Mutating a minibinder against a Paenibacillus SH3 domain protein

The target is a variant SH3 domain-containing protein from Paenibacillus.

Target sequence: MKQYKVVYPHLSNYPDPIVLAIGDVVIYGREDTEFPNWIFCEAIHSKKRGWVPKQILSKPTEENKATVLAHYSAYELTVTPGMLVEKEFELNEWSFVHTTHGEKGWVPNRVLVIRLGENDHIKRSKREVRTYDNNV

Starting minibinder: GEEELIQFIYESQKKLTPKELIKLGKIVNENMGKDNIRVLDYMLIVLEFAFHPRNKFYSEEEKEEEKEEFIKLKKELEEKIKKYKEQ

The two are predicted to dock like this:
């Protein structure tokens, strides 16, 4: 389990995101030209439109319909420099993280930096690193 | 210092249109040197998010209208940051 440090702030969007459940059918639209693996979709049931990670969609039919393969909620976490988070999973340069206080949400990878290698996820290893550096 | 500028950019994005944000990005690009690499990096991050599909502060039309200018400025910032990191 790796710990990351927030090095730039991220402001959460005001969410009214497209929300998809496994088995939902969408109209599969264009892929973003600058940010790959984001597909513009319309959910057939709700008629709600939004950008969806390509990886959670089946291949589209000739009629441009695709099936949703995983639950997707776009909820984001507002973070400030100095916060510590754990990455649960990552998709399209965004990470779903949790804080030490149990808050969870998406943040962009660009605001995170890995903390001091493999030893940062272990209290003893972190203590050993500081002790070694100071040699006191 | 850099953290004050980063906070300024952070606060400014809350009220700026994509066109205004690009103008801010051009000012940052023209005025920040290698001693301000964190400010350049953060400006790029804010611009990338402003035009990202996940961004819901702006309509798809607003993003599309300014997308060519964004792509051009992104390339300029990326090249500048890469150059300064190599020095």
């Amino acid at each position: 389990m790796k710990q990351y440090k927030v090095v730039y702030p991220h402001l959460s969007n005001y969410p009214d995101p497209i929300v998809l459940a496994i088995g939902d059918v969408v109209i599969y639209g264009r892929e973003d030209t600058e940010f790959p693996n984001w597909i513009f979709c319309e959910a057939i049931h709700s008629k709600k439109r939004g950008w969806v990670p390509k990886q959670i969609l089946s291949k589209p039919t000739e009629e441009n319909k695709a099936t949703v393969l995983a639950h997707y909620s776009a909820y984001e976490l507002t973070v400030t420099p100095g916060m510590l988070v754990e990455k649960e999973f990552e998709l399209n340069e965004w990470s779903f993280v949790h804080t030490t206080h149990g808050e969870k949400g998406w943040v962009p990878n660009r605001v995170l930096v890995i903390r001091l290698g493999e030893n940062d996820h272990i209290k003893r290893s972190k203590r050993e690193v500081r002790t070694y550096d100071n040699n006191v | 210092g850099e953290e004050e500028l980063i906070q300024f950019i952070y606060e400014s994005q809350k009220k700026l249109t994509p066109k205004e944000l690009i103008k801010l990005g051009k000012i940052v690009n023209e005025n920040m040197g290698k001693d301000n690499i964190r400010v350049l990096d953060y400006m790029l991050i804010v611009l990338e998010f402003a035009f990202h599909p996940r961004n819901k502060f702006y309509s798809e039309e607003e993003k599309e209208e300014e997308k060519e200018e964004f792509i051009k400025l992104k390339k300029e910032l990326e090249e500048k940051i890469k150059k300064y990191k190599e020095q």

Every structure and every change in binding described here is a computer prediction, not a measurement.

Variant 1. The binder's K85, in helix 4, makes no steady contact with the target. What does reversing its charge with K85E do? Prediction: the variant is far inferior to the starting design by the score, and the model cannot place it reliably on the target. The contacts do not explain this. An effect on the binder's overall charge or its own helix is possible.

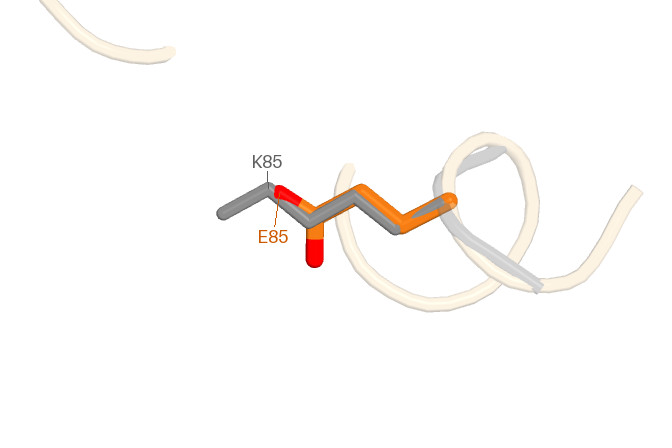
The binder's K85E site, with no target residue near enough to draw; close-ups show the old side chain in gray, the new one in orange and target residues in blue. Throughout, dashed lines are the polar contacts of just the one model drawn; the text goes by what most predictions agree on, which may be fewer bonds.

Variant 2. In helix 3, the binder's I45 lies against the target's Y8 and R110. How does I45E fare, with an acid beside that arginine? Prediction: by the score it falls far below the starting design, and its docking becomes uncertain. Glutamate could in principle pair with R110, but giving up a hydrophobic contact and partly burying a charge probably cost more.

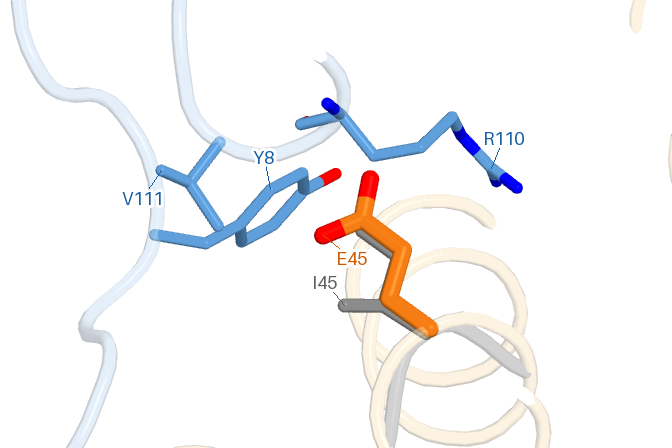
I45E with the target's Y8, R110 and V111.

Variant 3. The binder's K56, in the loop after helix 3, hydrogen-bonds through its backbone to the target's N13. What follows from K56E? Prediction: the score is about level, so the starting design remains the running best. E56 rests against the target's Y14 and no longer shows the bond to N13. The position apparently has no particular need for a positive charge.

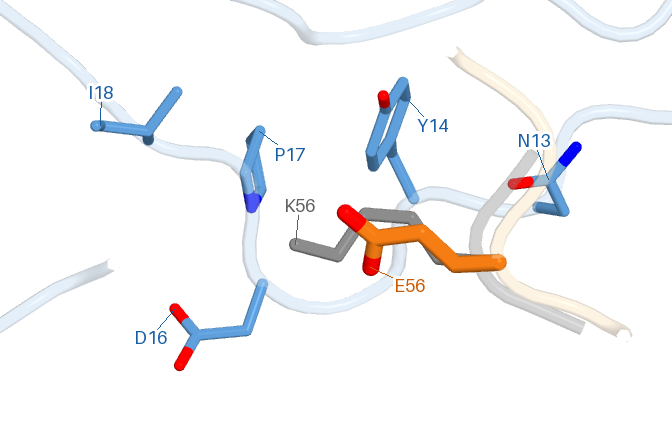
K56E with the target's N13, Y14 and D16.

Variant 4. The binder's F49, in helix 3, sits against the target's H10, N13 and W94. What comes of adding a hydroxyl with F49Y? Prediction: this variant is superior by the score and becomes the running best, so Y49 is carried forward. The ring keeps H10 and W94, leaves N13, and now touches and hydrogen-bonds to the target's E76. The binder's Q13 also gains a contact with the target's L11. Tyrosine likely suits the site because it retains the aromatic packing while offering a donor to a nearby acid.

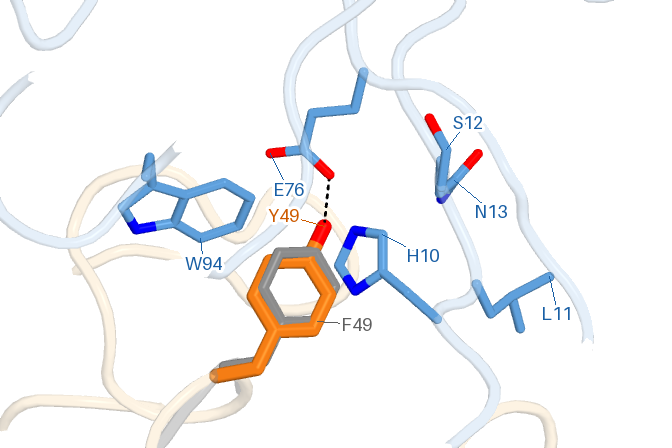
F49Y with the target's H10, N13, E76 and W94.

Variant 5. I45F keeps the binder's position 45 hydrophobic but puts a ring where isoleucine meets the target's Y8 and R110. How does it compare? Prediction: it is far inferior to the running best by the score, with no dependable binding arrangement. Read alongside I45E, this suggests that the site wants a compact aliphatic group, and that being hydrophobic is not enough.

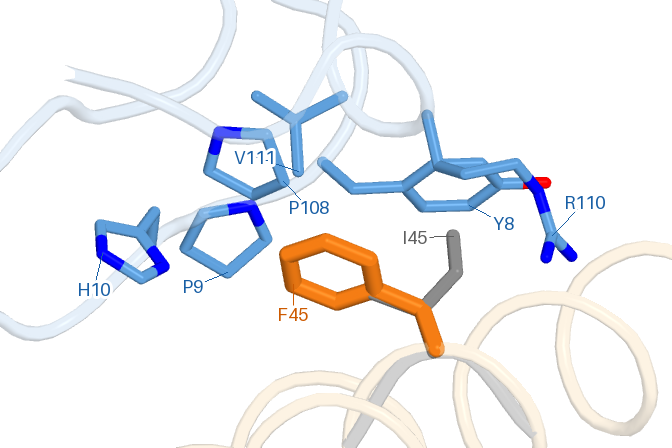
I45F with the target's Y8, P9, H10 and R110.

Variant 6. The binder's loop residue H52 touches the target's F35, W38 and W94, and hydrogen-bonds to W94. What happens with the flexible, nonpolar side chain of H52M? Prediction: the score marks it as plainly inferior. Methionine still reaches F35 and W94 but loses W38 and the hydrogen bond, while the binder's F57 parts from the target's L11. Histidine probably fits this aromatic cluster by supplying a flat ring and a polar atom together.

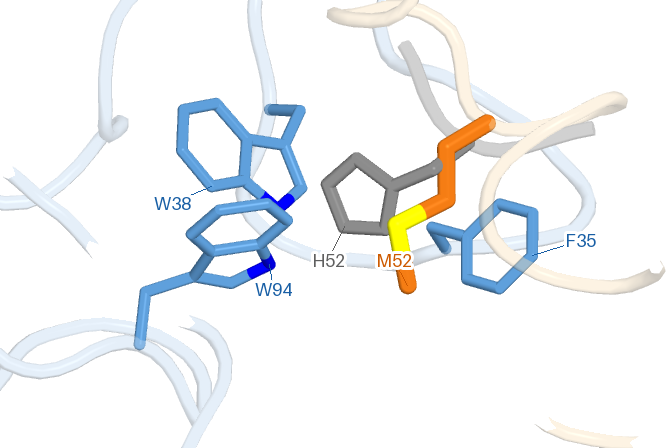
H52M with the target's F35, W38 and W94.

Variant 7. In helix 1, the binder's I6 rests on the target's Y8 and P9. Where does I6M leave the design? Prediction: far below the running best by the score, with the model unsure how the two proteins meet. Both side chains are hydrophobic, so the short, branched shape of isoleucine may be what matters, though no reliable structure is available to show it.

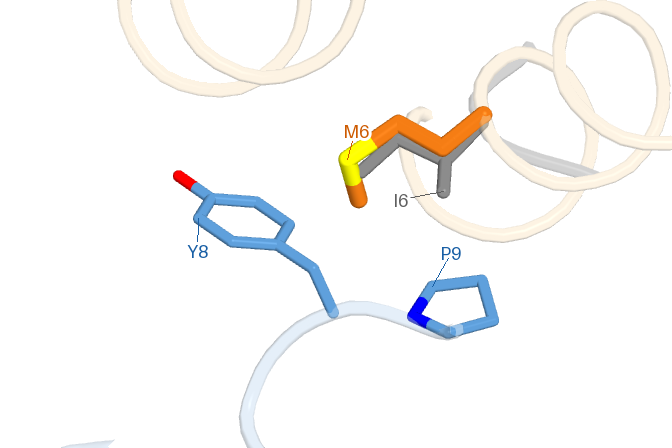
I6M with the target's Y8 and P9.

Variant 8. The binder's loop residue R54 lies against the target's W38, A74, E76, W94 and W106. It also hydrogen-bonds to the target's Y72 and A74 backbone, and forms a salt bridge with E76. What is the effect of R54I? Prediction: the variant proves far inferior by the score and has no trustworthy placement. Isoleucine can offer the tryptophans a nonpolar surface, but it lacks the reach, charge and donors that this pocket appears to require.

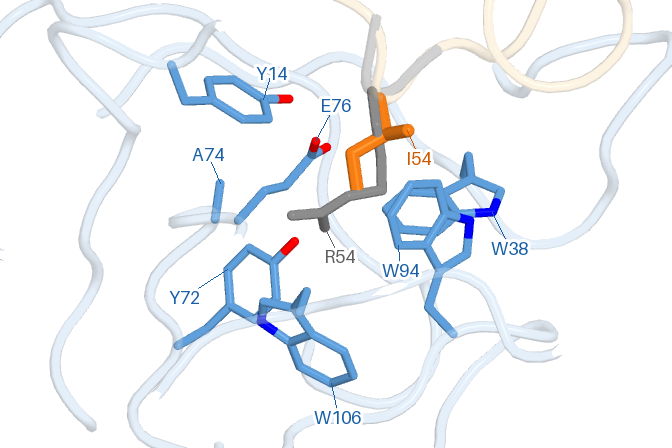
R54I with the target's W38, Y72, A74, E76, W94 and W106.

Variant 9. In the running best, the binder's K56 leans on the target's Y14. What does a neutral amide do here, in K56Q? Prediction: the score finds it superior, and the running best now carries F49Y/K56Q. Q56 touches the target's Y14 and P15, makes a backbone-to-backbone hydrogen bond with N13, and hydrogen-bonds to the backbone of D16. The binder's Y49 gains contact with N13 and a bond to its backbone, although the binder's F57 loses the target's L11. Glutamine may help by settling this loop against the target's exposed backbone. Its amide can donate a hydrogen bond, which the glutamate tried earlier cannot.

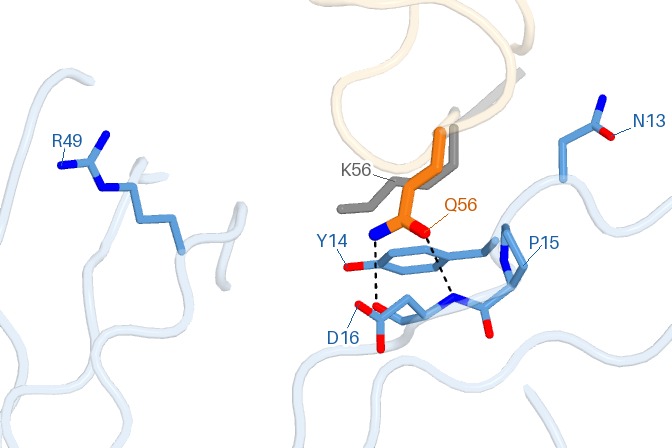
K56Q with the target's N13, Y14, P15 and D16.

Variant 10. The binder's Y49 now touches the target's H10, N13, E76 and W94, and hydrogen-bonds to E76 and the N13 backbone. With Q56 in place, what does the reversal Y49F bring? Prediction: a variant far inferior by the score. The ring still meets H10, E76 and W94, but both hydrogen bonds and the N13 contact disappear. The binder's Q56 loses its backbone bond to N13 and its R54 loses touch with the target's Y14, while F57 regains the target's L11. The hydroxyl seems to help organize the neighboring loop as well as making bonds of its own.

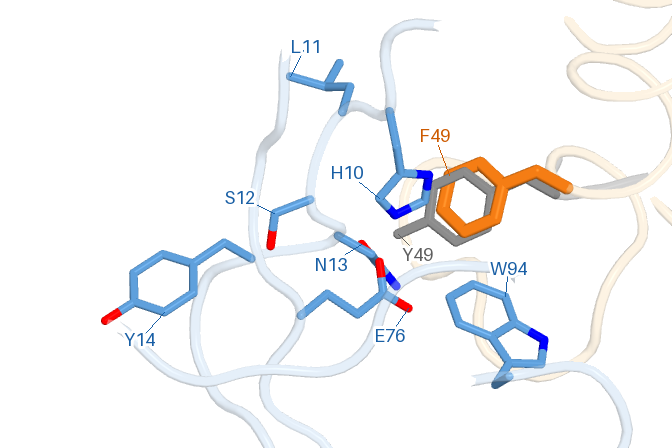
Y49F with the target's H10, N13, E76 and W94.

Variant 11. The binder's Q13, in helix 1, contacts the target's L11. What if Q13G removes the side chain? Prediction: by the score this is far inferior, and the model settles on no convincing complex. Glycine gives up the contact and also tends to destabilize helices. Either effect could be responsible, and this variant does not separate them.

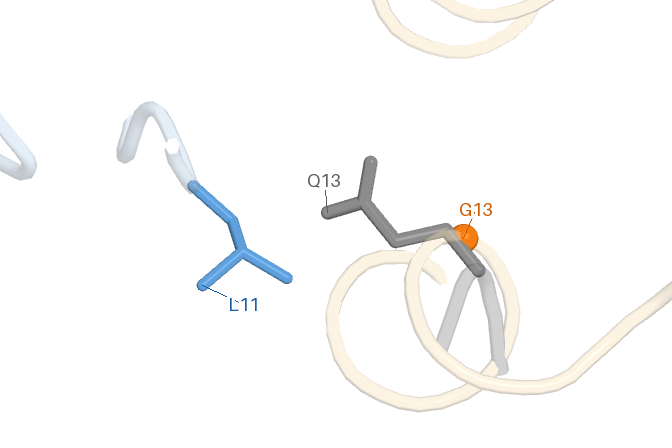
Q13G with the target's L11.

Variant 12. In helix 3, the binder's E48 lies against the target's F35 and forms a salt bridge with R110. How does E48P turn out? Prediction: the score puts it far beneath the running best, and its position on the target is uncertain. Proline cannot make the salt bridge, and its missing backbone NH may also distort a helix that carries much of the interface.

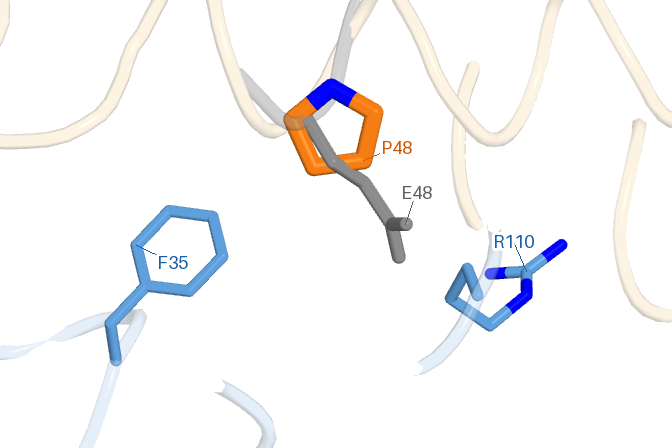
E48P with the target's F35 and R110.

Variant 13. The binder's R54 retains its bonds to the target's Y72, A74 and E76 and its contacts with three tryptophans, and now touches Y14 as well. What does R54Q, polar but uncharged, make of this pocket? Prediction: it is far inferior by the score. Glutamine keeps only the target's W38 and W94, and the binder's Y49 and Q56 both lose their hydrogen bonds to the N13 backbone. Neither isoleucine nor glutamine substitutes for arginine, which suggests that length, positive charge and a flat donor group work together here.

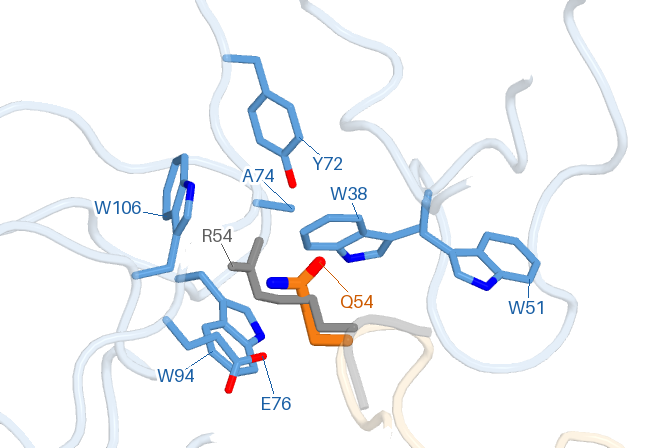
R54Q with the target's W38, Y72, A74, E76, W94 and W106.

Variant 14. E48N puts a shorter, neutral side chain where the binder's glutamate meets the target's F35 and R110. What is the result? Prediction: the variant is far inferior by the score, and no binding arrangement emerges with confidence. Asparagine is less disruptive than proline, yet both remove the acid, pointing to the salt bridge with R110. Both are also poorer helix formers than glutamate, so that may contribute.

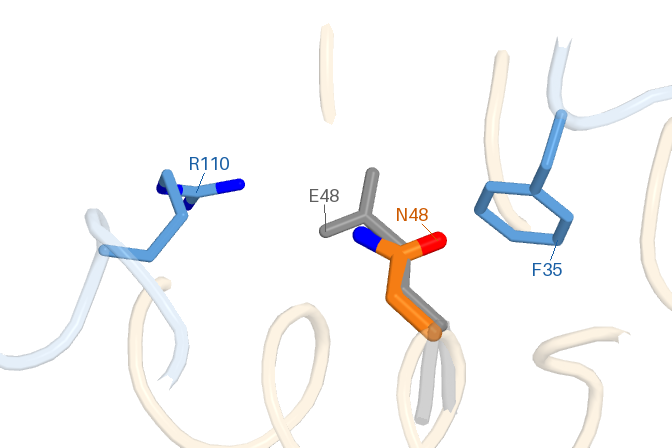
E48N with the target's F35 and R110.

Variant 15. The binder's D41, in helix 3, touches and hydrogen-bonds to the target's Y8 and forms a salt bridge with R110. What changes when D41E lengthens the acid by one carbon? Prediction: the score rates it far inferior. E41 keeps both interactions with Y8 but loses the salt bridge. The binder's Y49 also lets go of the target's N13, and its R54 of Y14, while its F70 gains the target's E34. Aspartate's length probably lets it serve Y8 and R110 at once, and the longer acid may shift the whole fit.

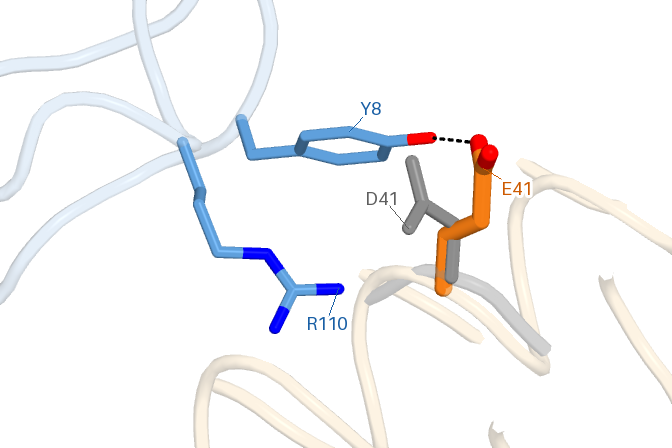
D41E with the target's Y8 and R110.

Variant 16. In the running best, the binder's K67, in helix 4, rests against the target's E34. How does K67E do, with one acid facing another? Prediction: the score is essentially unchanged, and the running best keeps K67. E67 only grazes the target's T33 and E34. This edge of the interface presumably leaves enough room and solvent for like charges to avoid each other.

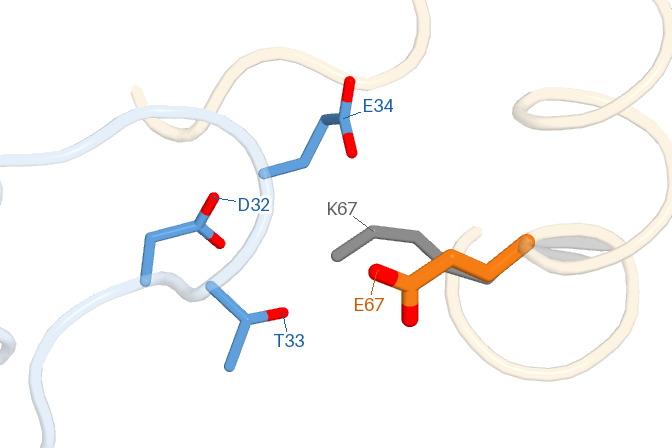
K67E with the target's D32, T33 and E34.

Variant 17. The binder's Y10, in helix 1, lies over the target's P9 and L11. What comes of trading its ring for a branched side chain in Y10I? Prediction: this design is far inferior by the score. The binder docks differently, with I10 just brushing the target's L11, T78 and T80. The broad tyrosine ring likely spans P9 and L11 in a way that helps hold helix 1 in position.

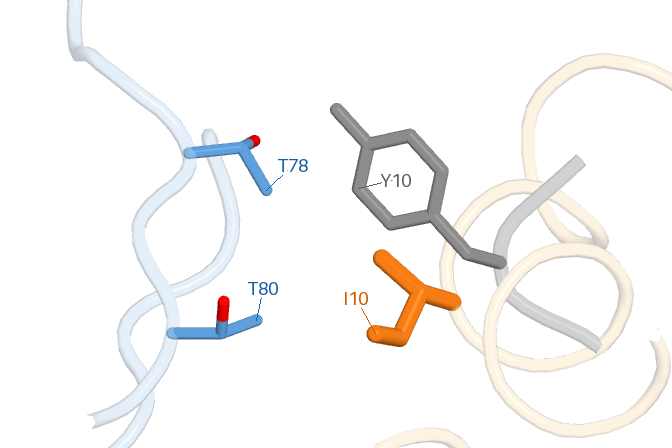
Y10I with the target's T78 and T80.

Variant 18. One turn along helix 1, the binder's K14 also touches the target's L11. What does the large ring of K14W do there? Prediction: by the score it ranks far below the running best. Tryptophan still contacts L11, but the binder's I6 loses the target's Y8. The added bulk may displace helix 1, although that small change in contacts does not fully explain so large a drop.

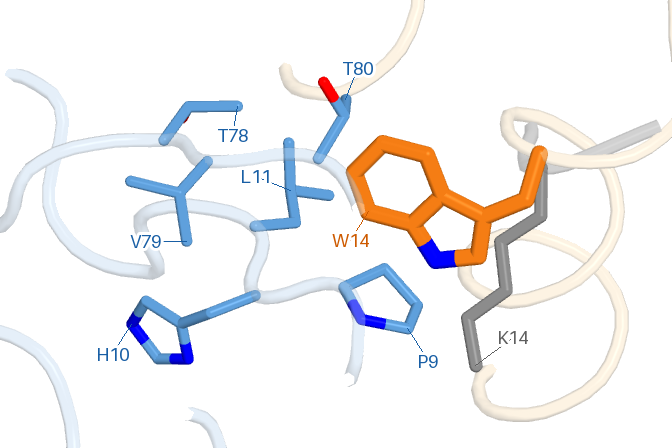
K14W with the target's P9, H10, L11 and T78.

Variant 19. The binder's loop residue P53 nestles among the target's D32, F35, W38 and W51. How does the small, polar serine of P53S compare? Prediction: it is far inferior by the score, and the model cannot dock it with any assurance. Proline probably does two jobs that serine cannot, presenting a nonpolar ring to the aromatic residues and stiffening the loop between the binder's H52 and R54.

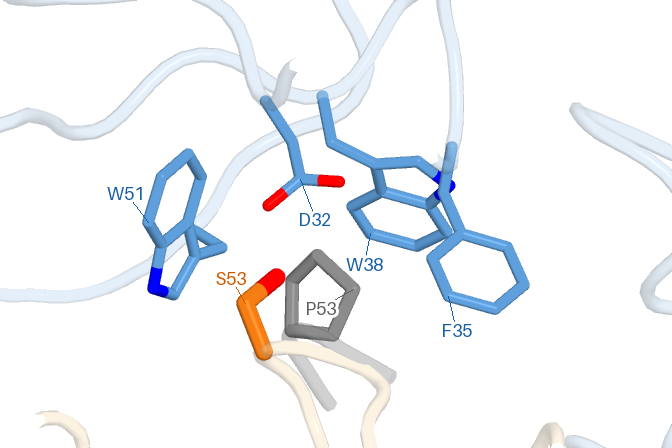
P53S with the target's D32, F35, W38 and W51.

The best design overall is F49Y/K56Q. It is far superior to the starting design by the score, and its interface is predicted with confidence.

Final sequence: GEEELIQFIYESQKKLTPKELIKLGKIVNENMGKDNIRVLDYMLIVLEYAFHPRNQFYSEEEKEEEKEEFIKLKKELEEKIKKYKEQ

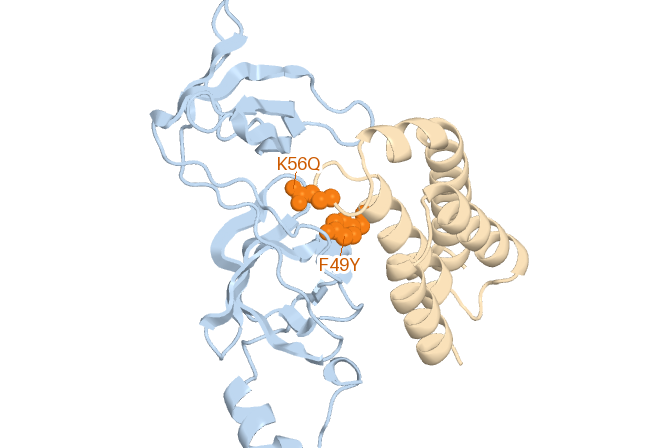
The final complex, with the target in pale blue, the binder in pale orange and the side chains changed by F49Y/K56Q as orange spheres.

What does this target want from a binder? The predictions favor a loop that fills its tryptophan-rich surface. That means a histidine at binder position 52 bonding to the target's W94, a proline at 53 against the target's F35, W38 and W51, and an arginine at 54 reaching the target's Y72, A74 and E76. Beside these, they favor tyrosine at 49 and glutamine at 56, whose hydrogen bonds engage the target's E76 and its backbone at N13 and D16.

Around the target's Y8 and R110, the predictions favor a short acid at binder position 41, a compact aliphatic side chain at 45 and glutamate at 48. Along the target's Y8, P9 and L11, they favor keeping the binder's I6, Y10, Q13 and K14.

They weigh against proline or glycine at the helical contacts tested, extra bulk at binder positions 14 and 45, and a buried charge at 45. Even mild swaps such as D41E and I6M are disfavored. Charge reversal is tolerated at binder positions 56 and 67, but the result at 85 warns that a residue away from the interface is not necessarily free to change.